Scientist: An arginine sits on a loop at this site, near a strand and a helix of our target, a Bet v I/Major latex protein domain-containing protein from Marchantiales. The target sequence is: MTLMKQGMQVEVELRVPLQKLWEALKNLNLLASKIAPNLTHQILEGDGGVGTVNLIQFGDGRYEKELVDMIDERTHTLVATVMTGGMDVKYNQYKKTVALSPARNGATTIACWRAEYAPVAESTPSGLSRDNALSFFKALESFLNTTRNPYA

The starting minibinder, 68 residues long, is: GYRLRSWRTGRDPDRAVADLRERVRRDPRENDGVTVEREGDWVVFDLPEDRSPAELADAYDEYYARNA

Folding the sequences together gives this model.
């Protein structure tokens, strides 16, 4: 039986300048618990660059352990391989991409989250990952727009 | 607004779009501002900011699972 490859993506315009969003995404280990009350983002290995292993916990027992594959400062793109995800969710070759691009007016940013994966047979892909990504982007937008000193 | 995209190789995106448009059409008051289109092998939803993506994205995921 051939494993079905799948992909999902969300794009949303955020009212935050691109560079501010990019710096926040590169420093989520400092910001995650401030952005959302049950979100944690820990560096398990590495220094935050390529080859870093992160643990992301969502507060309901779901988690992702990811290896950072690429950080491209020119295209504002981060690519990671999710090695494990959640207590009850299994994926083959789950690759996550987060990318930012300027919106037409220059004051706002198009944030994109994409996942590509081959689910294990009998596994059902979950729409919760798209909801989590959208909710995260909107929470990050709100946090950056209402917090004077996000790194304090 | 925001856009959701989803695909699975080996599926007919045209049929998926047609079925999902029918689901959107069944409740036009609840689905005002929602569109479903094909873009290549993607099924693409455009949603207003006050709509939950889970209901429509999960409906697509359930459709895809049932028709596997």
């Amino acid at each position: 039986m051939t494993l079905m490859k799948q992909g999902m993506q969300v794009e949303v315009e955020l009212r935050v300048p691109l560079q501010k969003l990019w710096e926040a995404l590169k420093n989520l280990n400092l910001l995650a618990s401030k952005i959302a009350p049950n979100l944690t983002h820990q560096i398990l290995e590495g220094d935050g660059g390529v080859g870093t292993v992160n643990l992301i916990q969502f507060g309901d027992g779901r988690y992702e352990k990811e290896l950072v594959d690429m950080i491209d400062e020119r295209t504002h793109t981060l690519v990671a391989t999710v090695m494990t995800g959640g207590m009850d969710v299994k994926y083959n070759q789950y690759k996550k991409t987060v990318a930012l691009s300027p919106a037409r007016n220059g004051a706002t940013t198009i944030a994109c989250w994409r996942a590509e994966y081959a689910p294990v047979a009998e596994s059902t892909p979950s729409g919760l990952s798209r909801d989590n990504a959208l909710s995260f982007f909107k929470a990050l937008e709100s946090f950056l727009n209402t917090t004077r000193n996000p790194y304090a | 607004g925001y856009r959701l995209r989803s695909w699975r190789t080996g599926r007919d995106p045209d049929r998926a779009v047609a079925d999902l448009r029918e689901r959107v059409r069944r409740d036009p008051r609840e689905n005002d501002g929602v569109t479903v289109e094909r873009e290549g092998d993607w099924v693409v939803f455009d949603l207003p900011e006050d709509r939950s993506p889970a209901e429509l994205a999960d409906a697509y995921d359930e459709y895809y699972a049932r028709n596997a």

How do they meet?

Colleague: All structures and outcomes here are model predictions, not experimental findings. The binder's first strand pairs with the target backbone from Lys5 to Glu11, while its second helix lies against that arginine, target Arg130, and nearby Asp131 and Leu134.

Scientist: The first step is R5S. Binder Arg5 rests against target Gln9 and hydrogen-bonds through its backbone to Gln9 and Arg130. What happens?

Colleague: It ranks far higher and becomes the baseline. Ser5 keeps those bonds, binder Arg3 gains a salt bridge to target Glu11, and binder Ser6 loses its bond to Arg130. A compact side chain may let the strands pair more easily.

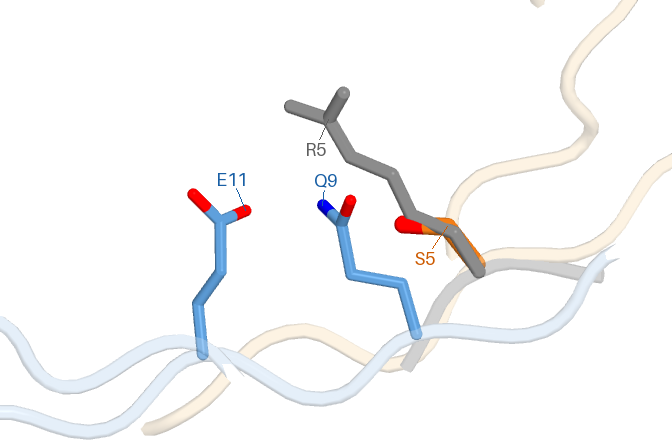
R5S beside target Gln9 and Glu11, with the old side chain gray, the new one orange and target residues blue. Here and below, any dashes link polar atoms that lie close in one sampled model; the text counts only contacts that most of the models share.

Scientist: What about S5T with R8K? Binder Ser5 pairs with target Gln9, and binder Arg8 now touches target Met4.

Colleague: Predicted binding is much weaker. No reliable bound arrangement emerges, so contacts cannot explain why either conservative replacement might hurt.

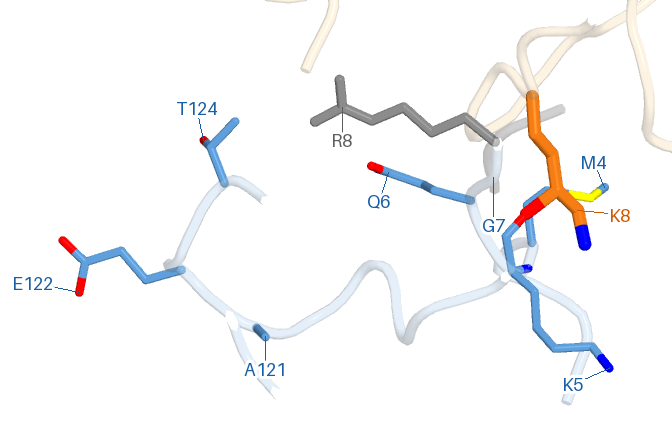
R8K with target Met4, Lys5, Gln6 and Gly7.

Scientist: Next come S6L and A57I. Binder Ser6 grazes target Gly7, Met8 and Arg130, while Ala57, on the second helix, brushes Arg130.

Colleague: The pair scores far above the baseline and is carried forward, joining R5S. Leu6 and Ile57 both settle against target Met8, and Ile57 also meets Arg130. Binder Trp7 reaches target Glu116, although the Arg3 salt bridge and some other strand contacts go. Enclosing the greasy methionine probably helps, but the credit cannot be divided.

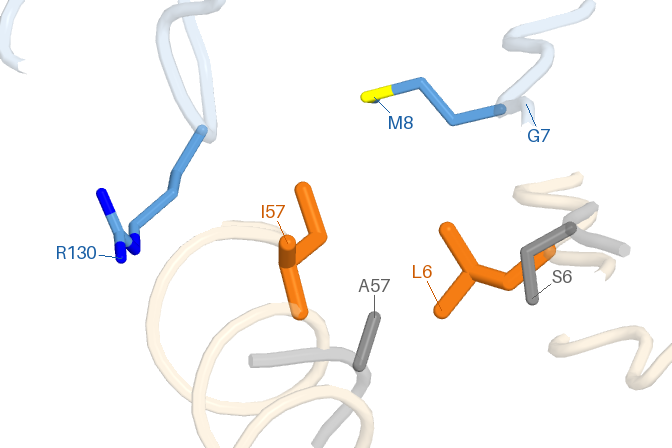
S6L and A57I with target Gly7, Met8 and Arg130.

Scientist: And L4K with S5R? Binder Leu4 only skims target Met8, Gln9 and Val10, next to the Ser5 backbone pairing.

Colleague: That is a far poorer predicted binder, with no dependable placement on the target. Lysine may dislike those nonpolar neighbors, or restoring arginine may undo the earlier gain.

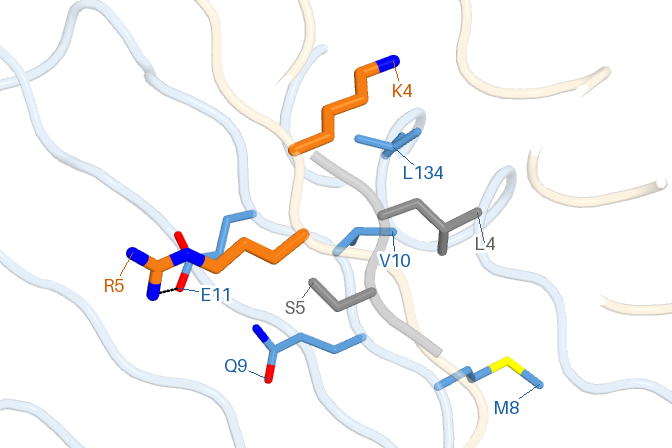
L4K and S5R with target Met8, Gln9, Val10 and Glu11.

Scientist: T9W sits in the loop after that strand, where binder Thr9 hydrogen-bonds to the backbone of target Lys5. How does it fare?

Colleague: It ranks about level, so threonine stays. Trp9 keeps the backbone pairing and swaps the hydroxyl's bond for contact with Lys5, perhaps an even trade.

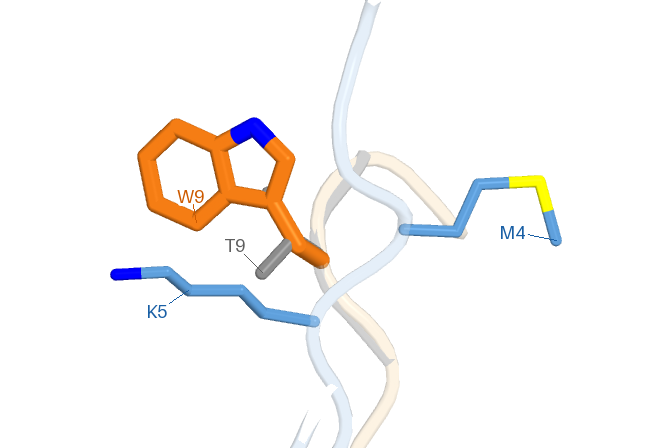
T9W with target Met4 and Lys5.

Scientist: Suppose S5R comes with L6V. Binder Ser5 pairs with target Gln9, and Leu6 leans on target Met8.

Colleague: The predicted effect is strongly negative. Arg5 forms a salt bridge with target Glu11, but the shorter Val6 hardly reaches Met8. Lost nonpolar contact could contribute, though arginine already fared poorly at position 5.

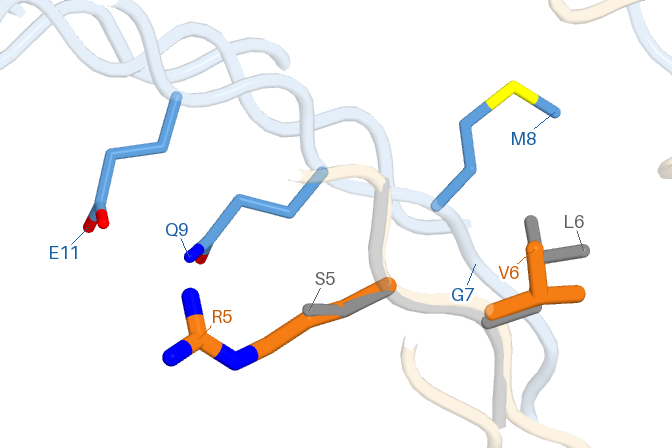
S5R and L6V with target Gly7, Met8, Gln9 and Glu11.

Scientist: What does P53G do? Binder Pro53, in the second helix, lies against target Asp131.

Colleague: The ranking hardly moves, and the baseline stands. Gly53 only brushes target Arg130, while binder Thr9 gains contact with target Lys5. The proline's contact appears dispensable.

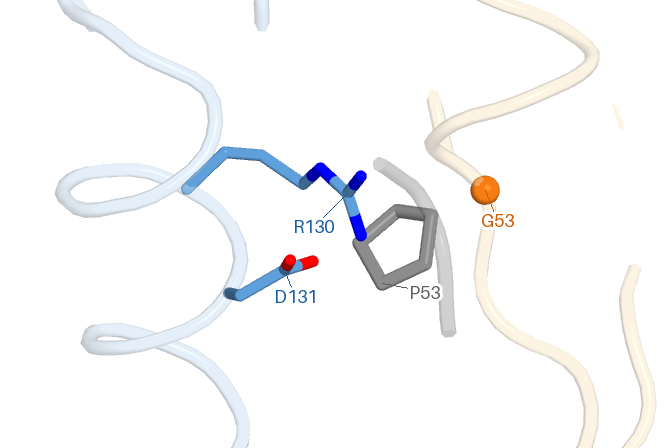
P53G with target Arg130 and Asp131.

Scientist: Now L6W alone, again replacing the binder leucine that touches target Met8.

Colleague: It scores far below the baseline. Trp6 makes only glancing contact with target Gly7 and Met8. Binder Trp42 picks up Met8 and the Arg3 salt bridge returns, while Pro53 leaves target Asp131. The broad, rigid ring probably cannot fit where leucine does.

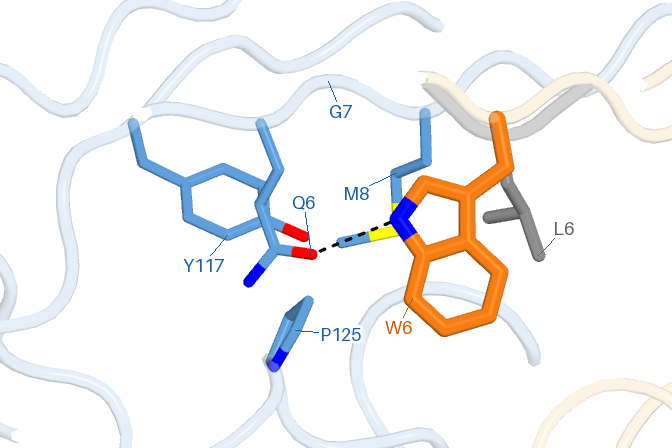
L6W with target Gln6, Gly7, Met8, Tyr117 and Pro125.

Scientist: Consider R8M with W42R. Binder Arg8 touches and hydrogen-bonds to target Gln6, and Trp42, on the third strand, rests on target Gln9.

Colleague: Predicted binding is essentially unchanged, so neither is kept. The binder's new Met8 contacts target Met4, Gln6 and Pro119, Arg42 scarcely reaches Gln9, and binder Asp61 bonds to Gln6. Gains may offset losses.

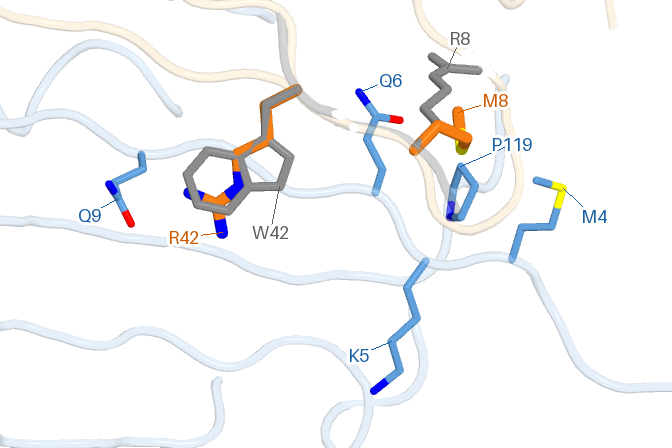
R8M and W42R with target Met4, Gln6, Gln9 and Pro119.

Scientist: How about A54Q? Binder Ala54, in the second helix, has no lasting contact with the target.

Colleague: The predicted effect is neutral, and alanine remains. Gln54 merely grazes target Arg130, apparently too lightly to matter.

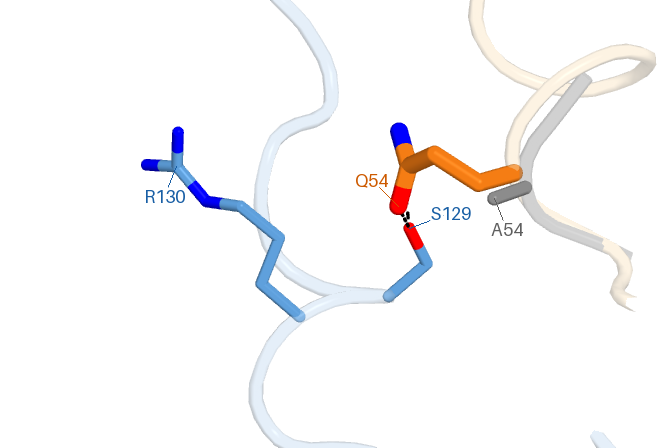
A54Q with target Ser129 and Arg130.

Scientist: Then R8M with I57A. Binder Arg8 bonds to target Gln6, and Ile57 spans target Met8 and Arg130.

Colleague: This ranks far lower. Ala57 keeps Arg130 but loses target Met8, the new methionine finds no stable partner, and binder Thr9 loses its bonds to target Lys5. Since R8M was tolerated alongside W42R, I suspect the missing isoleucine, though this step does not isolate it.

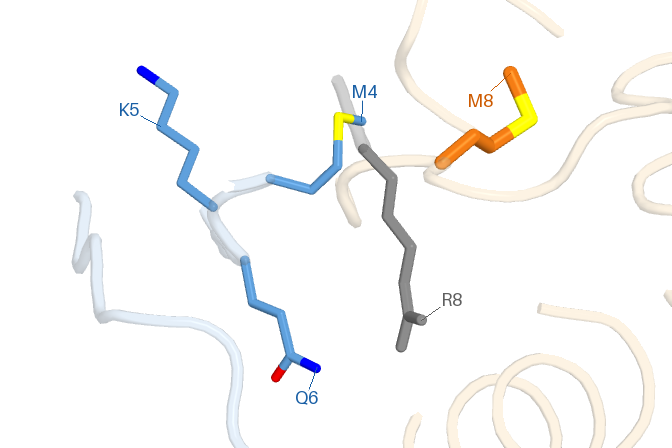
R8M with target Met4, Lys5 and Gln6.

Scientist: D58A replaces a binder helix aspartate that forms a salt bridge with target Arg130. What follows?

Colleague: It scores on a par with the baseline and is not adopted. Ala58 makes no persistent contact, while binder Ile57 gains target Asp131. Water competes for surface charges, which may explain why the bridge is worth little.

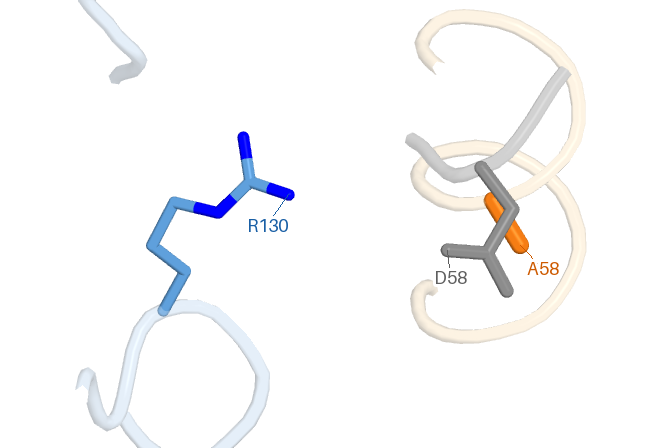
D58A with target Arg130.

Scientist: And A54F, putting a ring where binder Ala54 has no regular partner?

Colleague: It is neither a better nor a poorer predicted binder, so Ala54 stays. Phe54 meets target Ser129 and Asn132, but binder Pro53 loses Asp131 and Ile57 loses Arg130. The ring seems to relocate contact without improving it.

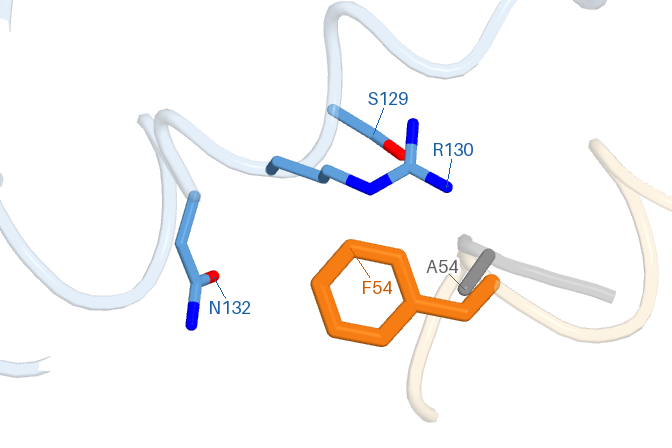
A54F with target Ser129, Arg130 and Asn132.

Scientist: Take S5H with W7Y. Binder Ser5 pairs with target Gln9, while Trp7 pairs with target Gly7 and lies across Lys5, Gln6 and Glu116.

Colleague: Predicted binding is weaker. Both backbone pairings survive, and His5 adds a hydrogen bond and side-chain contact to Gln9, but Tyr7 misses Lys5 and Glu116. The smaller ring, extra bulk at position 5, or both could be responsible.

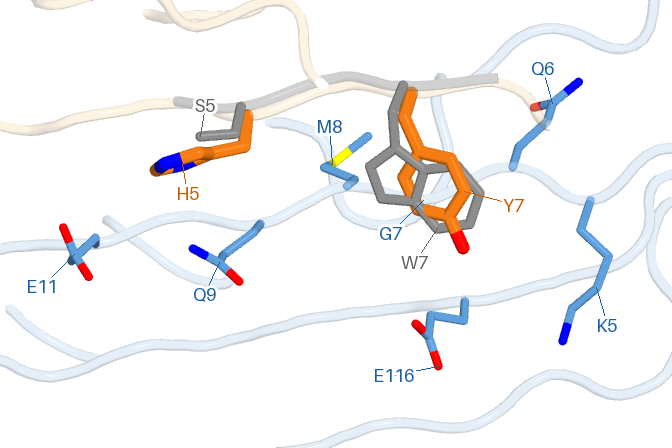
S5H and W7Y with target Lys5, Gly7, Gln9 and Glu116.

Scientist: What of R3K with A54Q? Binder Arg3 pairs with the backbone of target Glu11, and Ala54 sits clear of the target.

Colleague: They rank roughly even with the baseline, which is retained. Lys3 preserves the pairing, as expected for a main-chain interaction, and Gln54 just skims target Ser129 and Arg130.

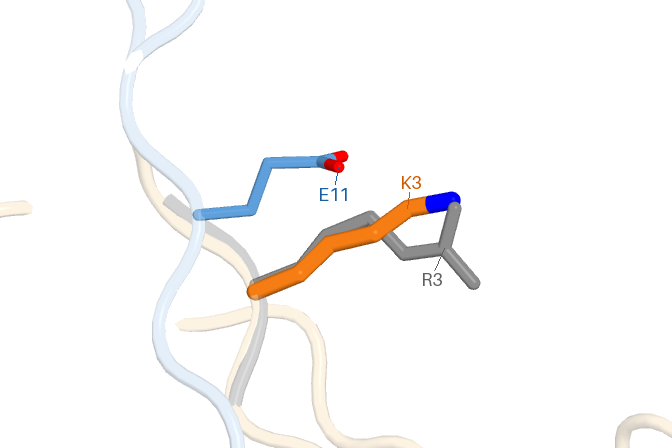
R3K with target Glu11.

Scientist: And Y2F with A54P? Binder Tyr2 nestles against target Val12 and Leu134, while Ala54 has no fixed partner.

Colleague: The predicted effect is negative. Phe2 keeps both contacts and adds target Arg130, Pro54 grazes target Asp131, and binder Pro53 loses it. A second consecutive proline might distort the helix, but the missing tyrosine hydroxyl cannot be excluded.

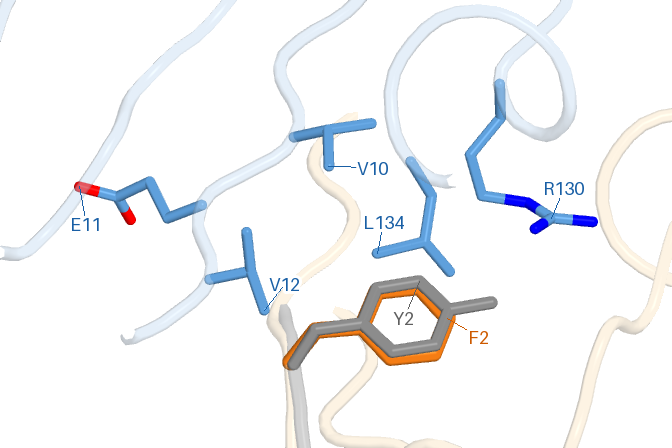
Y2F with target Val10, Val12, Arg130 and Leu134.

Scientist: Which design comes out best overall?

Colleague: The one carrying R5S, S6L and A57I. It ranks far higher than the start and has a confidently predicted interface. Its sequence is: GYRLSLWRTGRDPDRAVADLRERVRRDPRENDGVTVEREGDWVVFDLPEDRSPAELIDAYDEYYARNA

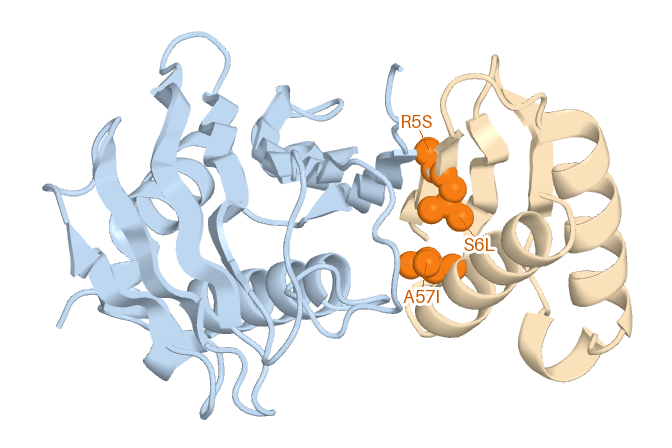
The final complex, with the target pale blue, the binder pale orange and side chains that differ from the start as orange spheres.

Scientist: So what does this target want from a binder?

Colleague: The predictions favor a strand and adjoining loop whose positions 3, 5, 7 and 9 pair with the backbone of target Glu11, Gln9, Gly7 and Lys5. They favor small serine at 5, and aliphatic side chains enclosing target Met8: leucine at 6 and isoleucine at 57, which also reaches Arg130. Trp7 and Tyr2 provide aromatic cover and are sensible to keep, although neither was replaced alone. Binder Glu49 retains an untested salt bridge to target Lys138.

Positions 9, 53, 54 and 58 tolerate the single replacements tried, without predicted gain. The clearest things to avoid are arginine at 5 and tryptophan at 6. Combined replacements also caution against threonine or histidine at 5, lysine at 4 or 8, shrinking 6 or 57, and proline at 54. A close fit around target Met8 appears to count for more than extra salt bridges.